Student: What is the starting design, and how does it sit on its target?

The target is a KEOPS complex subunit from a Candidatus Jordarchaeia archaeon: MVQIKASINIECQNQKQAEIITKSLTPDNKPLPENISIDMSFKGREVKIVVECICRIETFISTLDDILASICLTESLISLAER

The binder is an antibody Fv, with heavy (HC) and light (LC) chains each numbered sequentially: VH: QVQLQESGPGLVKPSETLSLTCTVSGGSISFSNNRWGWIRQPPGKGLEWIGSISSGGITNYNPSLKSRVTISVDTSKNQFSLKMNSMTAADTAVYYCARLKVYYGGGYYYYRERFFDYWGQGTLVTVSS VL: QSALTQPPSVSGAPGQRVAISCTGSSANDWDSEYTHWYQQLPRTAPKLLIYGDDNRPSGVPDRFSGSQSGTSASLVITGLQPEDEADYFCQSYDIVLTSAVFGTGTKVTVL

Folding the sequences together gives this model.
Amino acid sequence: MVQIKASINIECQNQKQAEIITKSLTPDNKPLPENISIDMSFKGREVKIVVECICRIETFISTLDDILASICLTESLISLAER
Amino acid sequence: QVQLQESGPGLVKPSETLSLTCTVSGGSISFSNNRWGWIRQPPGKGLEWIGSISSGGITNYNPSLKSRVTISVDTSKNQFSLKMNSMTAADTAVYYCARLKVYYGGGYYYYRERFFDYWGQGTLVTVSS
Amino acid sequence: QSALTQPPSVSGAPGQRVAISCTGSSANDWDSEYTHWYQQLPRTAPKLLIYGDDNRPSGVPDRFSGSQSGTSASLVITGLQPEDEADYFCQSYDIVLTSAVFGTGTKVTVL
């Protein structure tokens, strides 16, 4: 196993969207495992996500997929509320 | 109550490697979602974070020290360790181990807290010929 | 790369109010949410004083308080006591560098 780190930058349509996405995401109903770390912040229209793990690459990819799926859901909810 | 104690040599020759161990008592190093850190303080100066390690092995290092620092954890001995290569006189300092508490306020990634709630007594390491 | 700037020293008479600023660097423009504070009495290890901007651990007197606005934070000591003479350090976390970052330190002198 290796230590893996990824930084994800997401440019939102506006600052409010970036703020909502960043402040609404949570660990999935459980504490994070000891071998995984996730941090999020925003500035302006940008959301920054930093994910670190000691894990197999497949586990890391699954973790990223869960985060991105949550962001997609949140963006969809924002779009619905704007209608 | 969690207690931390540094151990290791107080004197290191220039160009040699510092090796320190922190022994944790009153709690398990692997029990919670905590991290374990090393901080140093040159005499009469401020605090400098060296790095940290989680019980799962995630390491983070001060970028200015990263090339010569290794932090490791031994959960079976309830200890974590610091190795720092290529020591110079500028590395003379009191070295502290500390518990880094990691907490997500309300369960959200944005509302995170990372602070040092328990500290060892510190050990002076002098680098001299 | 990032450093938190504190005044080198502040002073006050017993009973007075002192405040210590802690200012983030513009190079760390990703919002750090929380500032923590440590008290270091002479010849001792640092001790957690305030965490999460304004929370006091058990045993810390309520004359110590903290606040944060933007990239700046303050530690306020009201009713200054002789035993408050110490060095005080702020600390935050830089998400970009995945690093704990300490302030430069402030010596409080009780006159």

Tutor: Every structure and effect here is computed, not measured, by comparing predicted interfaces. HC CDR2 lies against the target's E34 loop and the strands bearing Q3, S37 and E52. HC CDR3 reaches from target T22 and K23 across to D39 and M40, while the LC meets K5, K43 and K48.

Student: In the first trial, HC S30 grazes target E34 and HC R114 forms a salt bridge with target D39. True or false: HC S30L with HC R114S would cost predicted binding.

Tutor: True, some is lost, and no reliable pose emerges. Removing the charge pair is a plausible cause, though the leucine may contribute.

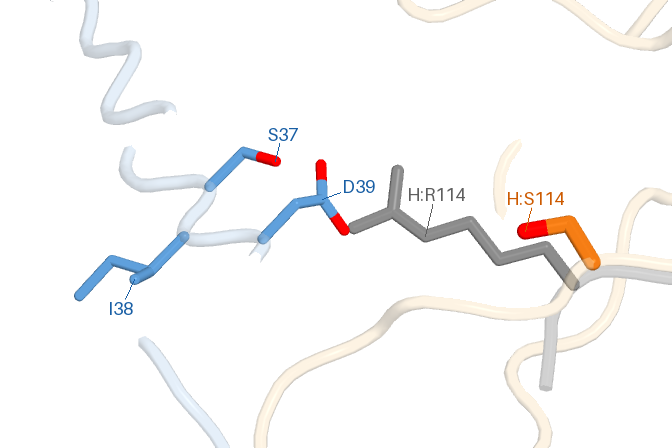
HC R114S near target S37, I38 and D39, with the old side chain gray, the new one orange and target residues blue. Throughout, dashed lines are the polar contacts of just the one model drawn; some don't hold up in repeat predictions, and the text doesn't count them.

Student: LC S32 has no lasting target contact. Hypothetically, would LC S32D make binding worse or better?

Tutor: Worse, the prediction says, leaving the placement uncertain. The contacts don't explain why.

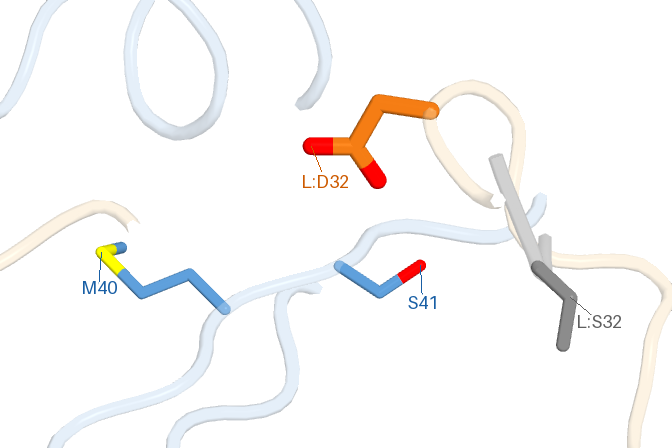
LC S32D, overlaid on the earlier pose, near target M40 and S41.

Student: HC G56 brushes target E34, N35 and I54. What outcome is predicted for HC G56N?

Tutor: Complex formation is disfavoured, with no dependable pose. This turn may need glycine's small size or backbone flexibility to lie near the target loop.

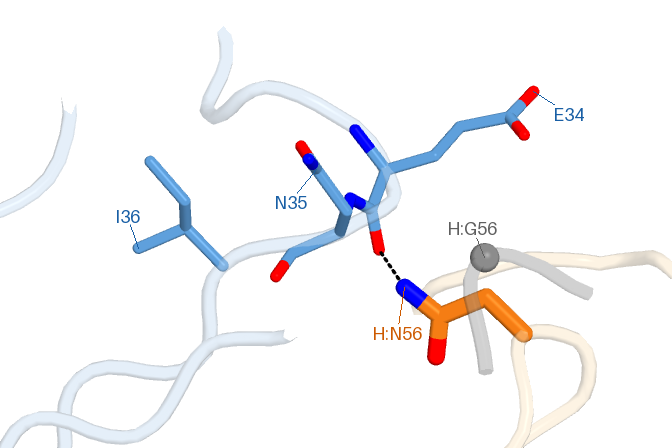
HC G56N beside target E34, N35 and I36.

Student: HC I58 rests on target N35, I36, S37, E52 and I54, and HC Y109 on target L25, P27, L32, I38 and M40. Does HC I58K with HC Y109F strengthen modelled binding?

Tutor: No, it gets much weaker, and the docking is unresolved. Lysine puts charge into a partly hydrophobic patch and phenylalanine drops a hydroxyl, so either could be responsible.

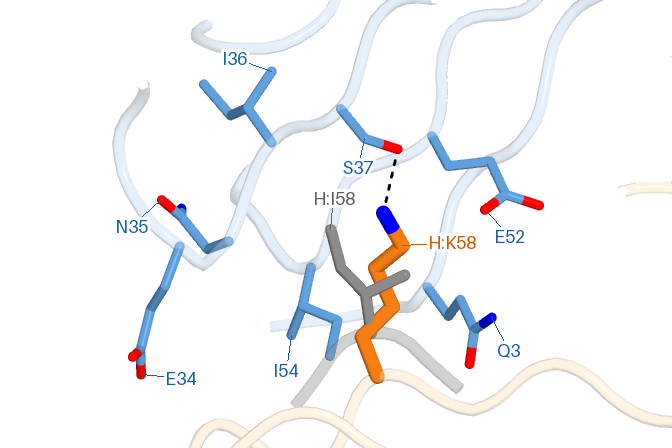
HC I58K among target I36, S37, E52 and I54.

Student: HC N33 just reaches target L32, and HC Y110 leans on target T22 and K23. True or false: HC N33L with HC Y110W would cost predicted binding.

Tutor: True, and heavily. Without a trustworthy pose, I can only suggest that the asparagine's polarity matters or that tryptophan crowds the helix.

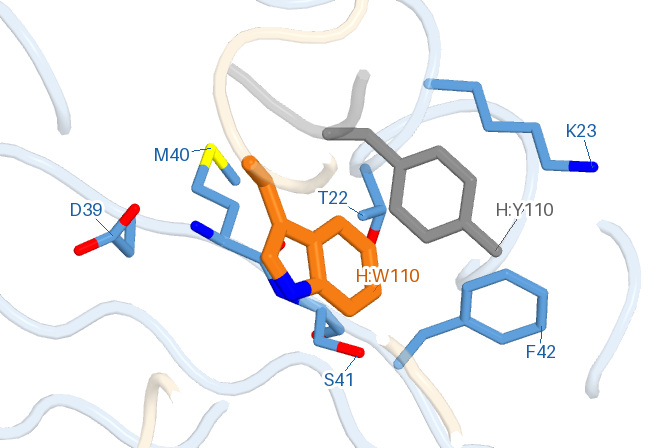
HC Y110W, overlaid on the earlier pose, near target T22, K23 and F42.

Student: HC R35 hydrogen-bonds to target S37, and LC Y93 skims target D39. Would HC R35Y with LC Y93N make binding worse or better?

Tutor: Worse in the prediction, with no settled arrangement. Tyrosine probably cannot reproduce arginine's bonding, although the LC mutation clouds that reading.

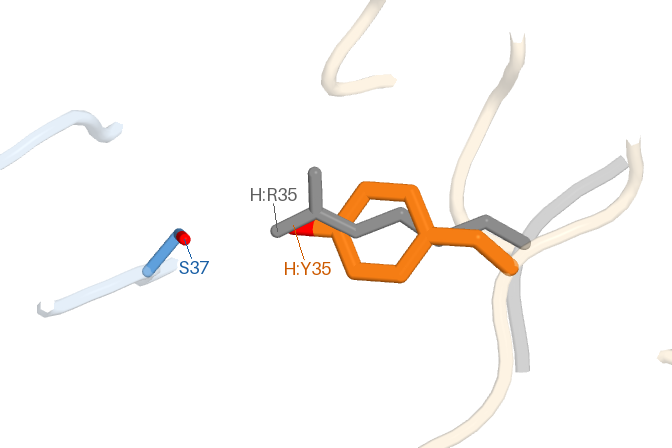
HC R35Y beside target S37.

Student: HC S32 makes no stable contact, while HC I58 covers the patch around target I36 and I54. What is predicted for HC S32G with HC I58F?

Tutor: The complex is disfavoured and its geometry uncertain. The ring may fit poorly, or glycine may loosen CDR1. The starting design remains the best so far.

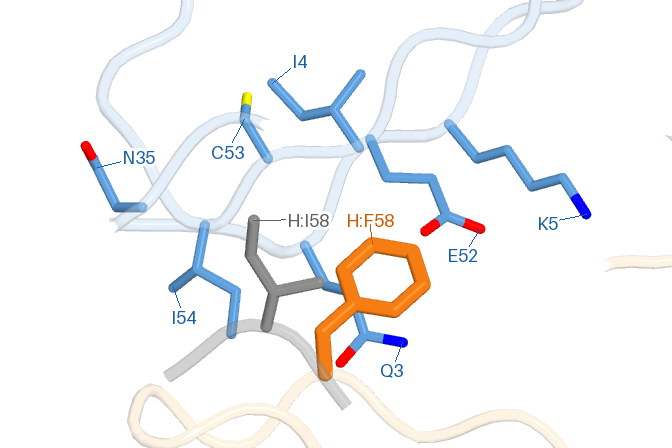
HC I58F near target N35, E52, C53 and I54.

Student: HC Y111 has no steady contact, and LC W30 lies against target S41, F42, K43, E46 and K48. Does HC Y111S with LC W30E strengthen modelled binding?

Tutor: Yes, and both mutations enter the best design so far. HC S111 sits against target D39, while LC E30 holds no lasting contact. HC R35 gains a salt bridge to target E52, and LC V96 a backbone hydrogen bond to target K5, though HC I58 leaves target N35. Shedding two large rings may let the binder reseat, but neither mutation can be credited alone.

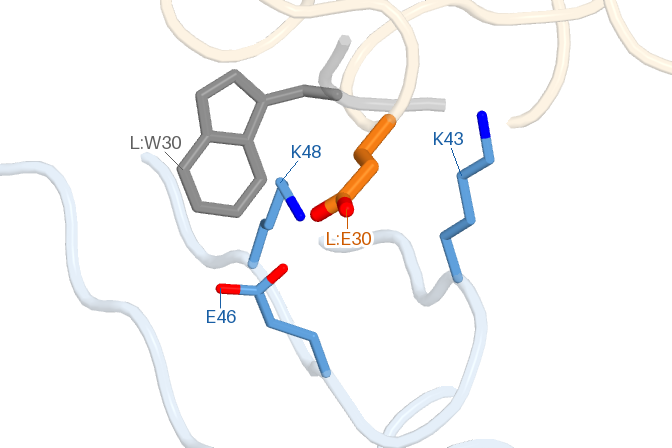
LC W30E near target K43, E46 and K48, with the old binder overlaid on the new pose.

Student: HC R112 has no persistent target contact. True or false: HC R112S would cost predicted binding.

Tutor: False, it gains greatly, making this the best design so far. HC S112 nestles against target D39 and hydrogen-bonds to it, and bonds to the target M40 backbone through both side chain and backbone. HC Y104 takes over target T26 and P27 from HC Y108 and Y109, and also meets M40. A small polar residue apparently lets CDR3 approach closely enough to pair with the strand.

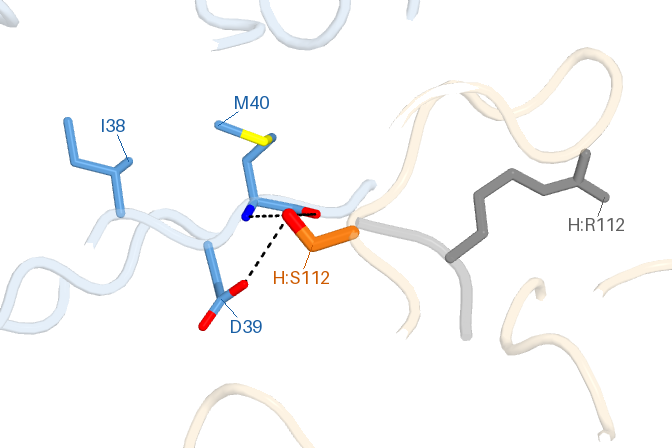
HC R112S beside target I38, D39 and M40.

Student: HC F31 now makes a backbone hydrogen bond to target E34, and HC I58 contacts target I36, E52, C53 and I54. Would HC F31V with HC I58V make binding worse or better?

Tutor: Far worse, by prediction. HC V31 loses its hold, HC V58 trades target I36 for Q3, and LC T98 loses its hydrogen bond to target K5. The smaller side chains may let the binder slip.

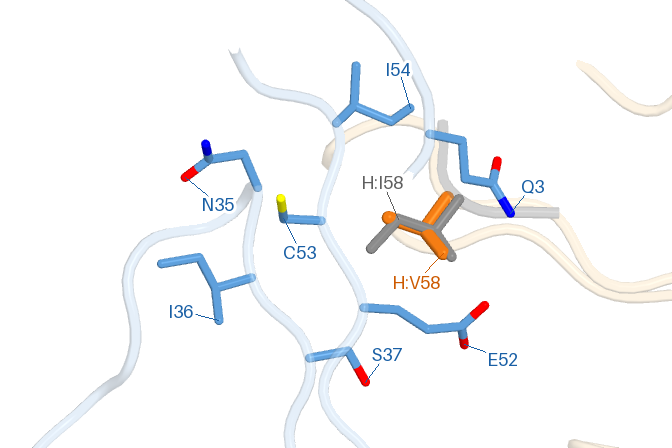
HC I58V among target Q3, I36, E52, C53 and I54.

Student: HC F31 has that bond to target E34, and HC S111 now touches target S41. What is predicted for HC F31H with HC S111H?

Tutor: Complex formation is disfavoured. HC H31 keeps the backbone bond and adds another to target E34, but HC H111 moves to target T22. HC Y108 and Y110 find new contacts, while HC Y104 leaves target T26, P27 and M40. The CDR3 rearrangement may outweigh the extra bond.

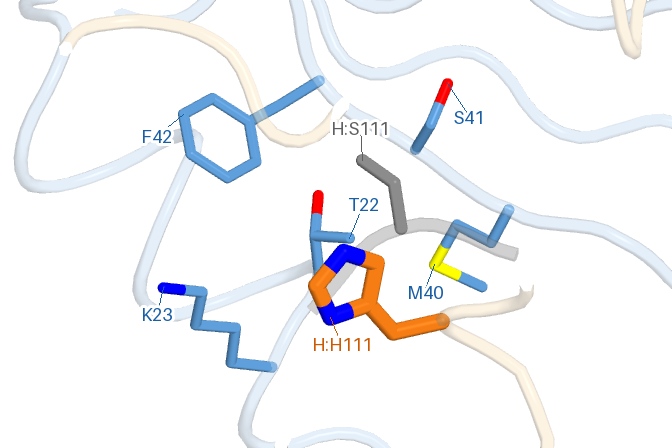
HC S111H near target T22, K23, S41 and F42.

Student: HC N33 only grazes target L32, and LC N28 has no regular contact. Does HC N33V with LC N28D strengthen modelled binding?

Tutor: No, it gets much weaker. Neither new residue engages the target steadily, HC S112 loses its hydrogen bond to target D39, and HC Y110 leaves target E19. The effect looks indirect. Both hydrophobic replacements of HC N33 fare badly, though each has a companion mutation.

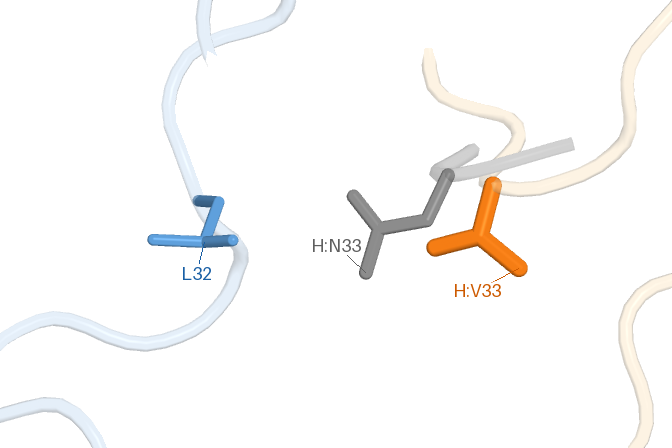
HC N33V beside target L32.

Student: HC S112 bonds to target D39 and M40, while HC E113 has no stable contact. True or false: HC S112R with HC E113W would cost predicted binding.

Tutor: True. Neither new residue holds the target, HC Y108 displaces HC Y104 from target T26 and P27, and HC I58 leaves target C53. This largely reverses the serine's structural effects, suggesting arginine prevents the close approach. The tryptophan's share is unknown.

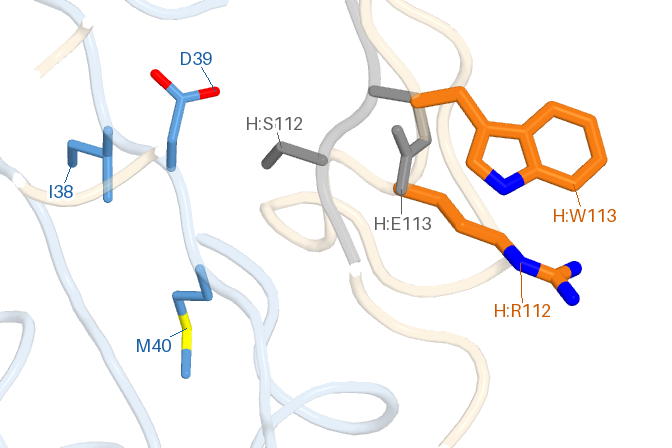
HC S112R and HC E113W near target I38, D39 and M40.

Student: HC R35 bonds to target S37 and E52, and HC N60 hydrogen-bonds to that same E52. Would HC R35A with HC N60F make binding worse or better?

Tutor: Predicted binding is far worse, and no convincing pose remains. Removing both polar partners probably leaves the target's carboxylate unsatisfied.

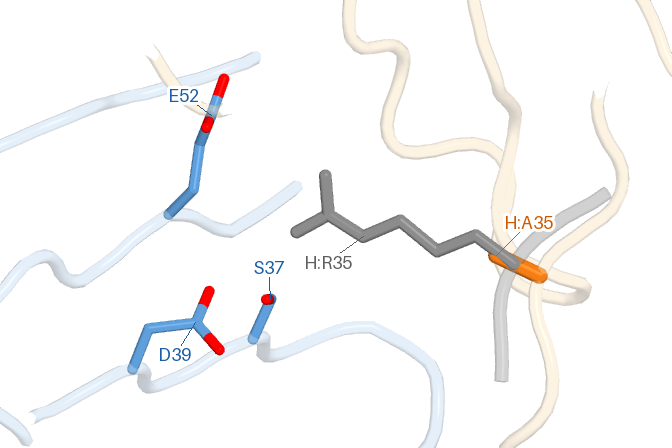
HC R35A near target S37, D39 and E52.

Student: HC S54 lightly touches target E34, and HC G107 has no steady contact. What is predicted for HC S54K with HC G107H?

Tutor: Complex formation is favoured, and both join the best design so far. HC K54 hydrogen-bonds to the backbone of target P33, E34 and I36 and lies against S37, while HC H107 finds no lasting partner. HC G56 gains a backbone bond with target E34, and HC I58 meets target S37, though HC Y110 leaves target E19. Lysine's reach and amino group suit exposed carbonyls, a likely explanation, although it isn't tested alone.

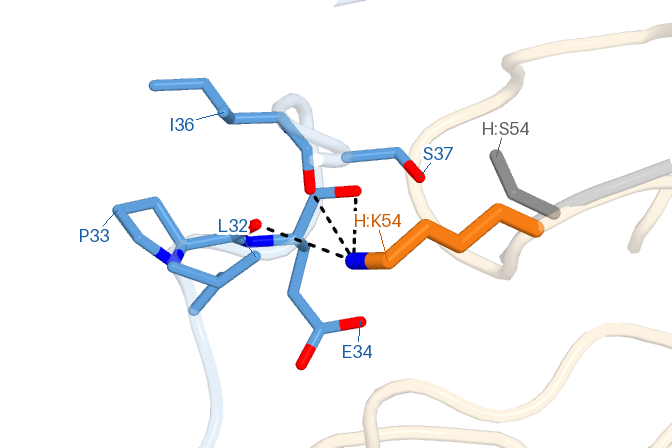
HC S54K beside target P33, E34, I36 and S37.

Student: HC S112 bonds to target D39 and M40, and LC I95 rests on target D39, M40 and V50. Does HC S112F with LC I95M strengthen modelled binding?

Tutor: No, it gets weaker. LC M95 additionally reaches target K48 and I49, but HC F112 touches target D39 without serine's hydrogen bonds. HC F31 and N33 also lose their bonds to target E34 and L32, respectively. Like arginine, phenylalanine may be too bulky to pair with the strand.

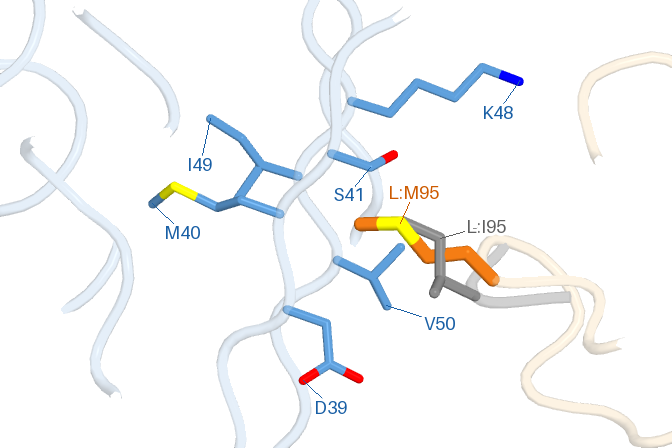
LC I95M among target D39, M40, K48, I49 and V50.

Student: Which design is best overall?

Tutor: The one carrying HC S54K, G107H, Y111S and R112S with LC W30E. It is predicted to bind far better than the start, with a confidently modelled interface.

Its sequence is: VH: QVQLQESGPGLVKPSETLSLTCTVSGGSISFSNNRWGWIRQPPGKGLEWIGSIKSGGITNYNPSLKSRVTISVDTSKNQFSLKMNSMTAADTAVYYCARLKVYYGGHYYYSSERFFDYWGQGTLVTVSS VL: QSALTQPPSVSGAPGQRVAISCTGSSANDEDSEYTHWYQQLPRTAPKLLIYGDDNRPSGVPDRFSGSQSGTSASLVITGLQPEDEADYFCQSYDIVLTSAVFGTGTKVTVL

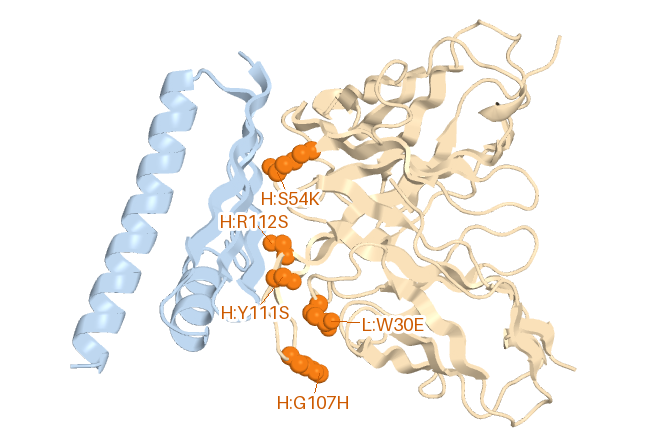
The final complex, with the target pale blue, the binder pale orange and side chains that differ from the start as orange spheres.

Student: What does this target want from a binder?

Tutor: The predictions favour hydrogen bonding along its exposed backbone. The clearest preference is a small polar serine at HC 112, pairing with target D39 and M40. The best design also has serine at HC 111 against target S41, and HC R114 pairing with D39. Around the target's E34 loop, it uses polar HC N33 and S55, a long donor in HC K54, and compact HC G56. Target S37 and E52 take polar partners, HC R35 and N60, with HC I58 packing alongside.

HC Y104 and Y110 cover the region around target T26, and LC I95 covers M40 and V50. At the edges, HC T59 bonds to target Q3, LC V96 and T98 to K5, and LC D31 to K48.

The predictions argue against bulk at HC 56, 111 and 112, aspartate at LC 32, replacing HC I58, and stripping polarity from HC 33, 35 or 60. Most of these warnings rest on paired mutations, so they are less certain than the preference for HC S112.